# Mutating a minibinder against an HTH LytTR-type domain

The target, from an HTH LytTR-type domain-containing protein of the Terrabacteria group: MQLKLFISPKEKERFVEIHSPSMDNDINHIIEAVQNTEKLTEINGRQEEDIYNLKIEDITTFRTFNKQVIAITKGEIYYIKYRLYELEQHLPTSFIRISKSEIVNRDAIIKLQLEPNGLIRIYLKNLDNDFTYSSRRYLKSIKERLSL

The starting minibinder, 80 residues long: DRRFQERLDALLLDLFDELELLYDAGATAAQYRALIQRYQEIFEREIAPLGTPDQVAAAREKFQERIDRFLDADGDFDLQ

Folding the sequences together gives this model.
């Protein structure tokens, strides 16, 4: 794969152009890298009066709790000032909306179980073998995002 | 032990499925309460006798947390 770079103060905008005879995994990785350049890498989370700067890549899941949104990372709970739909717009492509109440980090998924009722049971690391589920509303998106 | 947990997980997943159906149907608070009460009764009748008191207490807390998680979610879905 050849790389052409045109770096100059005279360039008016940033863009990436991909020319390939076919779509493959290498091209998909490049597309994802481009999409993620504008996404959050860190977010503030609150525990009581304290505010922590959290690395997005370390977050296991965002879910609702007490009419607020929490992030869980390394087994700890932090309150987030954004709603789930706002987070969904700014999170990297590794984060997948699985229900009206939760967005999970695909990199934190230990296993998936297909249930007889059509839901997907999802087990996440660092959550004491607890599981969550995919809702029917999000199943098509989830299957596409996880190549199921 | 294993039988208790397997039965609890299956019941919770059926509850989640029916909660989602009520949500999609625009159900009333009374319909949610009736559904939740029905599942609590199933748990107490069929599953609680299989567990120790500590297991049963933990399961009741799990039911309530999962119900609250669902009900506390924002009403707007971003559809793809």
């Amino acid at each position: 794969m050849q790389l052409k770079l045109f770096i100059s103060p005279k360039e008016k905008e940033r863009f990436v152009e991909i020319h390939s005879p076919s779509m493959d995994n290498d091209i998909n990785h490049i597309i994802e890298a481009v999409q993620n350049t504008e996404k959050l890498t860190e977010i503030n989370g609150r525990q009581e009066e304290d505010i922590y700067n959290l690395k997005i890549e370390d977050i296991t899941t965002f879910r609702t709790f007490n009419k607020q949104v929490i992030a869980i990372t390394k087994g700890e709970i932090y309150y987030i000032k954004y709603r789930l739909y706002e987070l969904e717009q700014h999170l990297p492509t590794s984060f997948i909306r699985i229900s009206k109440s939760e967005i999970v980090n695909r990199d934190a998924i230990i296993k998936l179980q297909l249930e007889p009722n059509g839901l997907i049971r999802i087990y996440l690391k660092n959550l004491d073998n607890d599981f969550t589920y995919s809702s029917r509303r999000y199943l098509k998106s989830i299957k596409e995002r996880l190549s199921l | 032990d294993r039988r208790f947990q397997e039965r609890l997980d299956a019941l919770l997943l059926d509850l989640f499925d029916e909660l989602e159906l009520l949500y999609d149907a625009g159900a009333t608070a009374a319909q949610y309460r009736a559904l939740i009460q029905r599942y609590q009764e199933i748990f107490e009748r069929e599953i609680a006798p299989l567990g120790t008191p500590d297991q049963v207490a933990a399961a009741r807390e799990k039911f309530q947390e999962r119900i609250d998680r669902f009900l506390d979610a924002d009403g707007d879905f971003d559809l793809q």

The site combines strands, loops and a short helical stretch, and it is rich in positive charge. The binder's first helix lies across target Phe131 and Tyr133, placing acidic side chains against target Arg121, Arg136 and Arg137. Its third helix and the following loop meet target Arg63, Lys67, Arg83 and Lys100.

All structures and binding outcomes here are a computer model's predictions, not measurements. Each variant is built on and compared with the baseline, the best design so far. Residues belong to the binder unless marked as the target's.

## D24E + A73P

This variant ranks far lower than the starting design. Asp24, in the first helix, forms a salt bridge with target Arg137, while Ala73, in the loop, rests against target Lys100 and Ser101. Glutamate lengthens the acid and proline restricts the backbone, but the model cannot place the variant reliably, so the cause is unclear. The starting design remains the baseline.

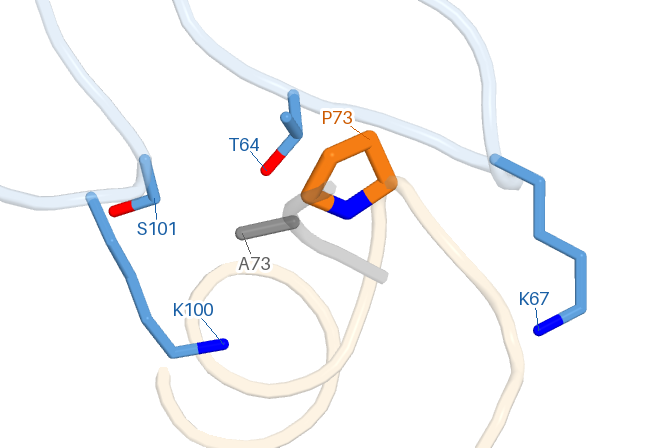
A73P laid onto the earlier pose, with the old side chain gray, the new one orange, and target Thr64, Lys67, Lys100 and Ser101 blue. These views use one predicted model apiece and draw its polar contacts as dashes; some don't hold up in repeat predictions, and the text doesn't count them.

## F16H + D24E + A73P

The modelled interaction gets stronger. His16, in the first helix, keeps phenylalanine's contact with target Tyr133 and adds a hydrogen bond to the backbone of target Ser134. Glu24 preserves the salt bridge, and Pro73 settles against a different patch: target Lys67, Gln68, Val69 and Arg83.

Only F16H separates this variant from the previous one, so it makes the difference in this background, plausibly because its ring can both pack and hydrogen-bond. All three mutations enter the baseline.

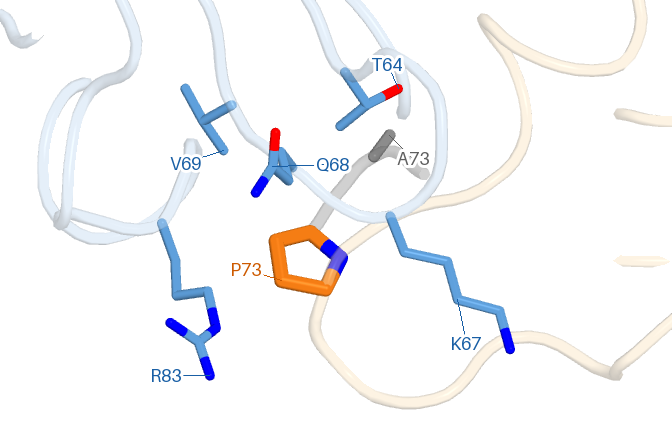
A73P with the old binder laid onto the new pose, beside target Lys67, Gln68, Val69 and Arg83.

## E20S + D68Q + L71F

The modelled interface deteriorates sharply, and the baseline stands. There, Glu20 touches target Lys100 and Ser135 and hydrogen-bonds to the lysine's backbone. Asp68 in the third helix and Leu71 in the loop pair their backbones with target Asn66 and Lys67. Serine may be too short to replace Glu20, but without a dependable structure no single mutation can be blamed.

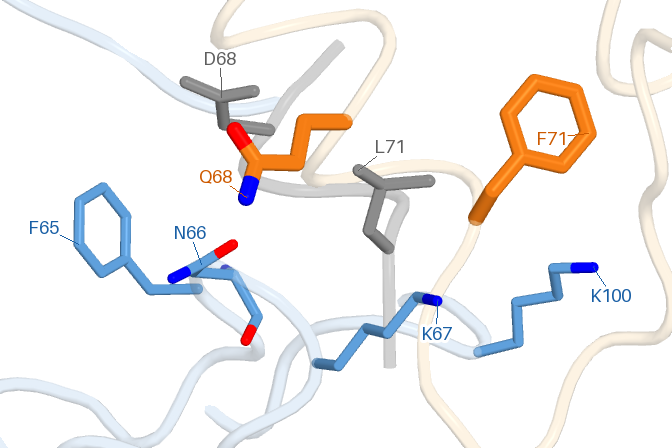
D68Q + L71F near target Phe65, Asn66, Lys67 and Lys100.

## H16D + E20L

This pair ranks far lower and is discarded. No trustworthy pose emerges, leaving only the old contacts as a guide. Aspartate removes the ring that lies against target Tyr133, and leucine cannot make Glu20's side-chain hydrogen bond to target Lys100. Either loss could matter.

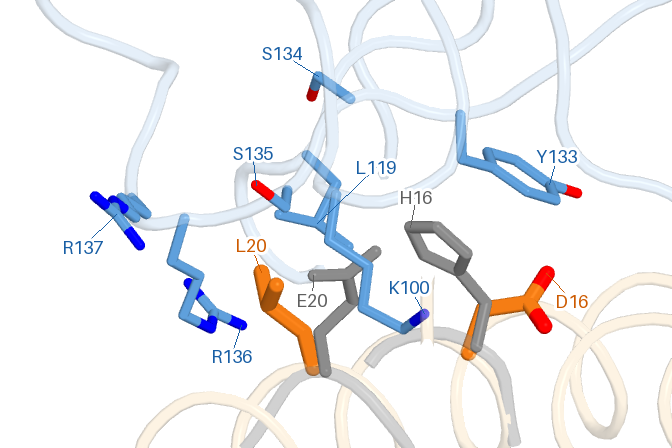
H16D + E20L laid onto the earlier pose, near target Lys100, Tyr133, Ser134 and Ser135.

## L71V + P73A

Here the modelled interaction gets weaker. Val71 only grazes target Lys100 and lacks Leu71's backbone hydrogen bond to target Lys67. Ala73 leaves the proline's patch and returns to target Lys100 and Ser101. The loop appears to sit differently, perhaps through valine's branching or the loss of proline's rigidity. Leu71 and Pro73 stay.

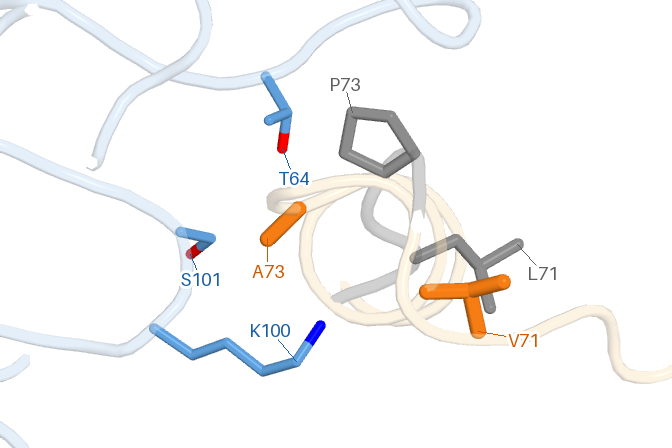
L71V + P73A with the old binder laid onto the new pose, beside target Thr64, Lys100 and Ser101.

## R66W + R69S

The variant falls far below the baseline and is set aside. Both third-helix arginines hydrogen-bond to the backbone of target Phe131. Arg69 also forms a salt bridge with target Asp130, despite lying near the like charge of target Arg63. The new complex is too uncertain to read, but neither tryptophan nor serine offers arginine's flexible reach and charge.

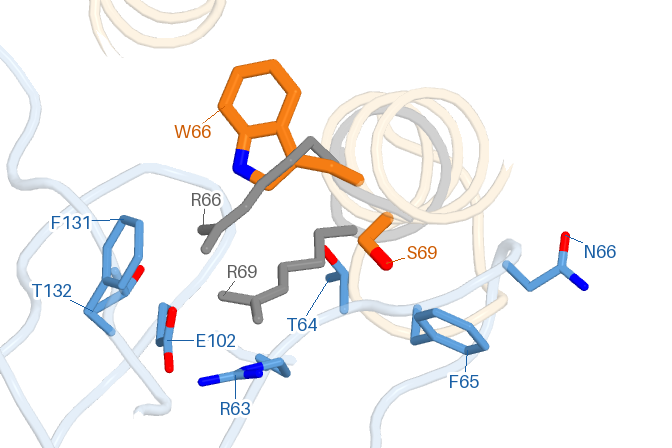
R66W + R69S laid onto the earlier pose, near target Arg63, Glu102 and Phe131.

## E65M + R69V + P73A

With these mutations the modelled interface deteriorates greatly, and none is kept. They replace Glu65, which leans on target Phe65, along with Arg69 and the loop proline. The model finds no convincing arrangement. Losing Arg69 is common to this variant and the previous one, which suggests its polar network matters, though neither isolates it.

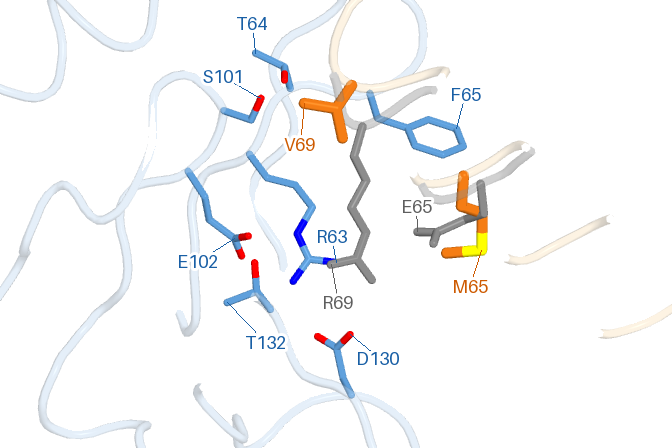
E65M + R69V laid onto the earlier pose, near target Arg63, Phe65 and Asp130.

## D72E + D74N

The modelled interaction gets much weaker, so both aspartates stay. In the baseline loop, Asp72 pairs with target Lys100 and Asp74 with target Arg83. Glutamate extends one charge and asparagine erases the other. No reliable pose shows the consequences, but this basic patch may be sensitive to both charge and reach.

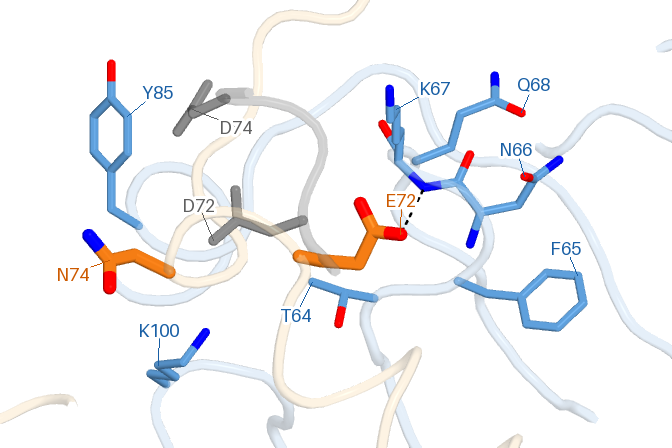
D72E + D74N near target Thr64, Lys67, Tyr85 and Lys100.

## D68L + F70L

This variant ranks higher and becomes the baseline. Leu68 keeps the backbone hydrogen bond to target Asn66 and now packs against that residue as well as target Phe65. A nonpolar side chain plausibly suits the aromatic neighbour better than an acid does.

Leu70 gives up phenylalanine's contacts with target Lys100 and just brushes target Ser101. Tyr23 and Glu24 gain contacts around those residues, while the His16 hydrogen bond and Glu24 salt bridge disappear. The gain belongs to the pair of mutations together.

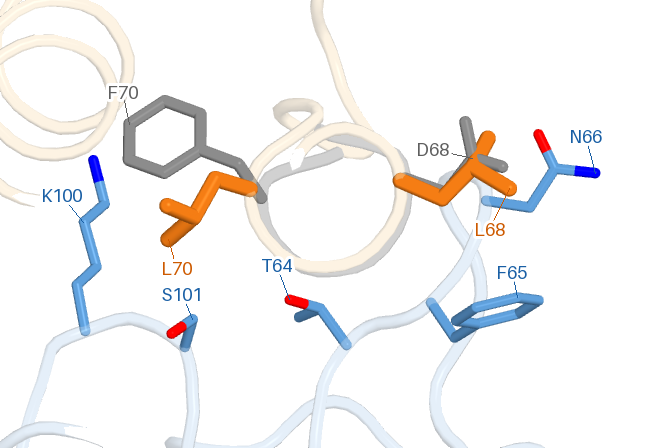
D68L + F70L beside target Phe65, Asn66, Lys100 and Ser101.

## L70F + G75T

The modelled interface improves. Phe70, at the end of the third helix, regains its packing and backbone hydrogen bond with target Lys100, and the His16 hydrogen bond and Glu24 salt bridge return. In the loop, Thr75 scarcely reaches target Lys67, to which glycine's backbone was bonded.

The contacts point toward the restored ring, but threonine's share is not tested separately. Both mutations are carried forward, alongside Leu68.

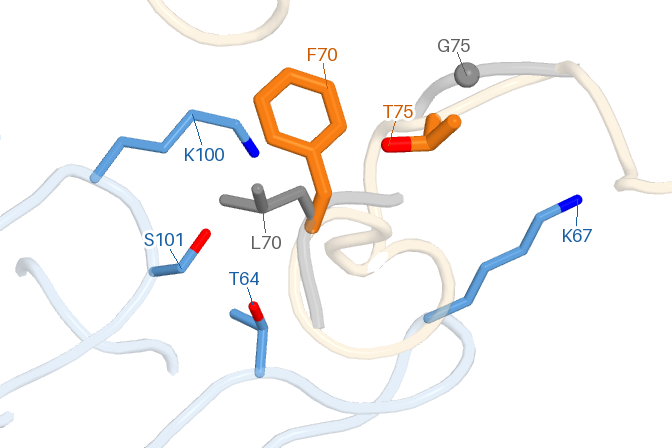
L70F + G75T beside target Thr64, Lys67, Lys100 and Ser101.

## L68Q + L71F

The pair ranks lower, and both leucines remain. Gln68 makes the same contacts as Leu68. Phe71 retains the backbone bond to target Lys67 but no longer packs against target Asn66, while Pro73 and Thr75 gain contacts. That lost packing, or a more polar neighbour for target Phe65, may outweigh the additions.

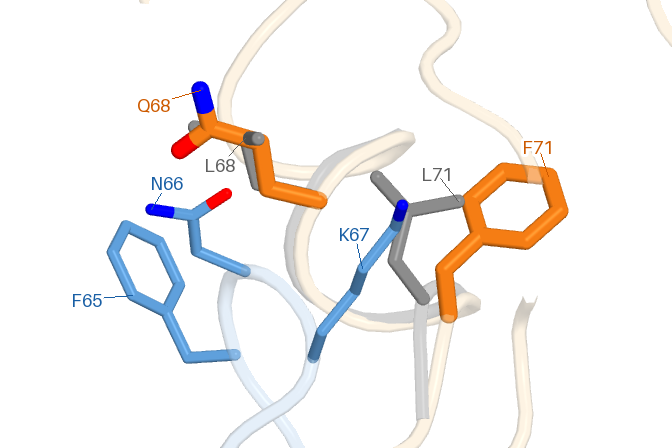
L68Q + L71F beside target Phe65, Asn66 and Lys67.

## E20Q + D74Q

The modelled interaction becomes far weaker, leaving the baseline unchanged. Gln20 still touches target Ser135, but Gln74 loses the salt bridge to target Arg83 and finds no lasting partner. His16 also loses its hydrogen bond. Removing two negative charges probably makes the binder a poorer match for this positive surface.

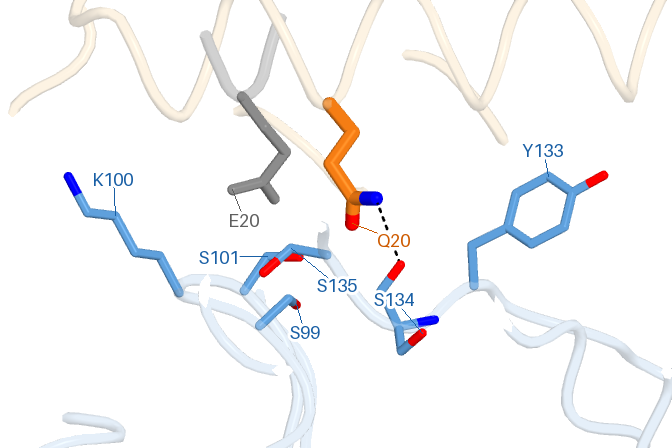
E20Q near target Lys100, Tyr133, Ser134 and Ser135.

## F63L + L68Q + L71F

This combination ranks lower and is dropped. Position 63, in the third helix, has no consistent target contact as either phenylalanine or leucine. Gln68 and Phe71 behave as before, so they may account for the decline. A new hydrogen bond from Asp17 to target Asn117 does not offset it.

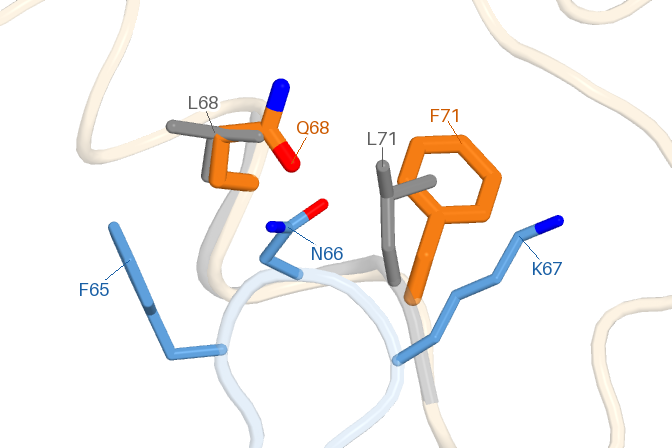
L68Q + L71F with target Phe65, Asn66 and Lys67.

## E46R + L68Q + L71F

The modelled interface deteriorates, and the baseline holds. Neither Glu46 nor Arg46, in the second helix, engages the target steadily, and Phe71 again lacks the packing against target Asn66. Every variant containing L68Q + L71F ranks below this baseline, which argues for keeping the leucines without revealing which matters more.

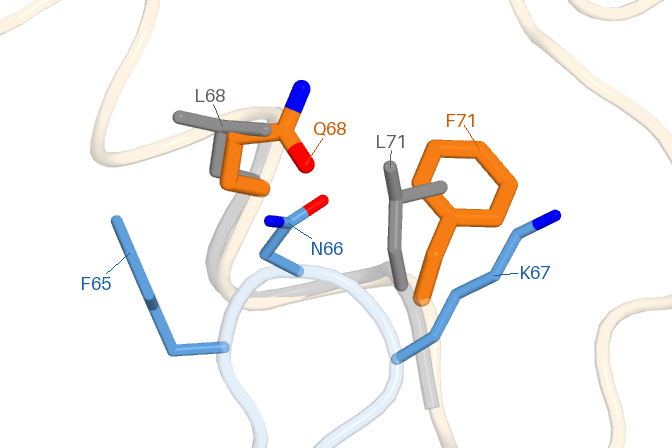
L68Q + L71F near target Phe65, Asn66 and Lys67.

## L13M + D74M

These mutations weaken the modelled interaction and are not adopted. Leu13, in the first helix, nestles among target Glu115, Asn117, Leu119 and Tyr133, and methionine keeps all but the leucine contact. Met74 lies against target Arg83 but cannot form a salt bridge. Poorer fit, lost charge pairing or both could be responsible.

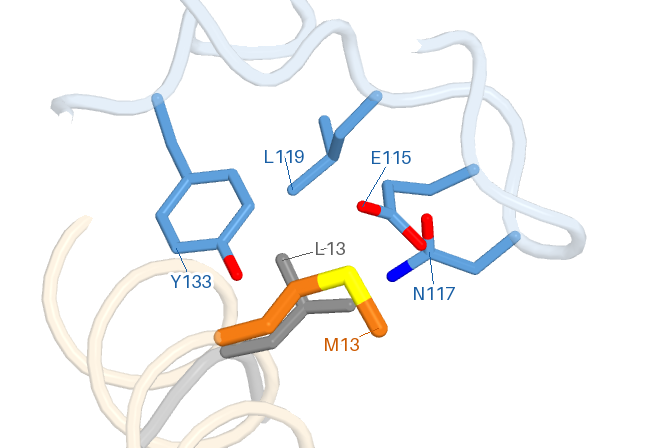
L13M among target Glu115, Asn117, Leu119 and Tyr133.

## L13N + L71H + T75W

The variant ranks far lower and is rejected. Polar Asn13 touches only target Leu119 and Tyr133. His71 keeps leucine's contacts and adds packing against target Lys67, to which Trp75's backbone hydrogen-bonds. Elsewhere, Asp9 and Glu20 gain contacts, while His16 loses its hydrogen bond and Glu65 and Arg66 lose packing against target Phe65 and Phe131. These mixed changes do not single out a cause.

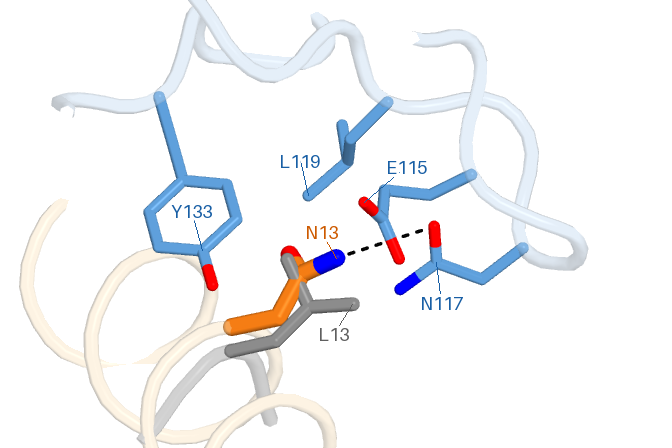
L13N among target Glu115, Asn117, Leu119 and Tyr133.

## F16H + D24E + D68L + A73P + G75T

The best design is the baseline established by L70F + G75T. It carries these five mutations, ranks far higher than the start and has a confidently predicted interface.

Its sequence: DRRFQERLDALLLDLHDELELLYEAGATAAQYRALIQRYQEIFEREIAPLGTPDQVAAAREKFQERILRFLDPDTDFDLQ

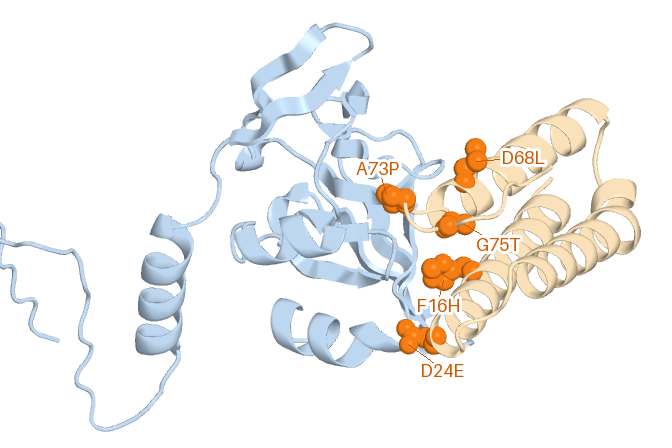
The whole final complex, with the target pale blue, the binder pale orange and side chains that differ from the start as orange spheres.

## What this target wants from a binder

Along the first helix, the predictions favor leucine at 13 and histidine at 16 against target Tyr133, with the histidine also bonding to the backbone of target Ser134. Acids at 9, 17 and 24 meet target Arg121, Arg136 and Arg137, and Glu20 lies against target Ser135.

In the third helix, they favor arginines at 66 and 69 near target Asp130 and Phe131, leucine at 68 beside target Phe65, and phenylalanine at 70 against target Lys100. The preferred loop has Leu71 and Pro73 around target Lys67, with aspartates at 72 and 74 for target Lys100 and Arg83.

The predictions discourage neutralizing Glu20 or Asp74, replacing those arginines, putting an acid at 16, or exchanging the leucines at 13, 68 and 71. Most of this evidence comes from combined mutations, so it supports the overall pattern more firmly than any one residue.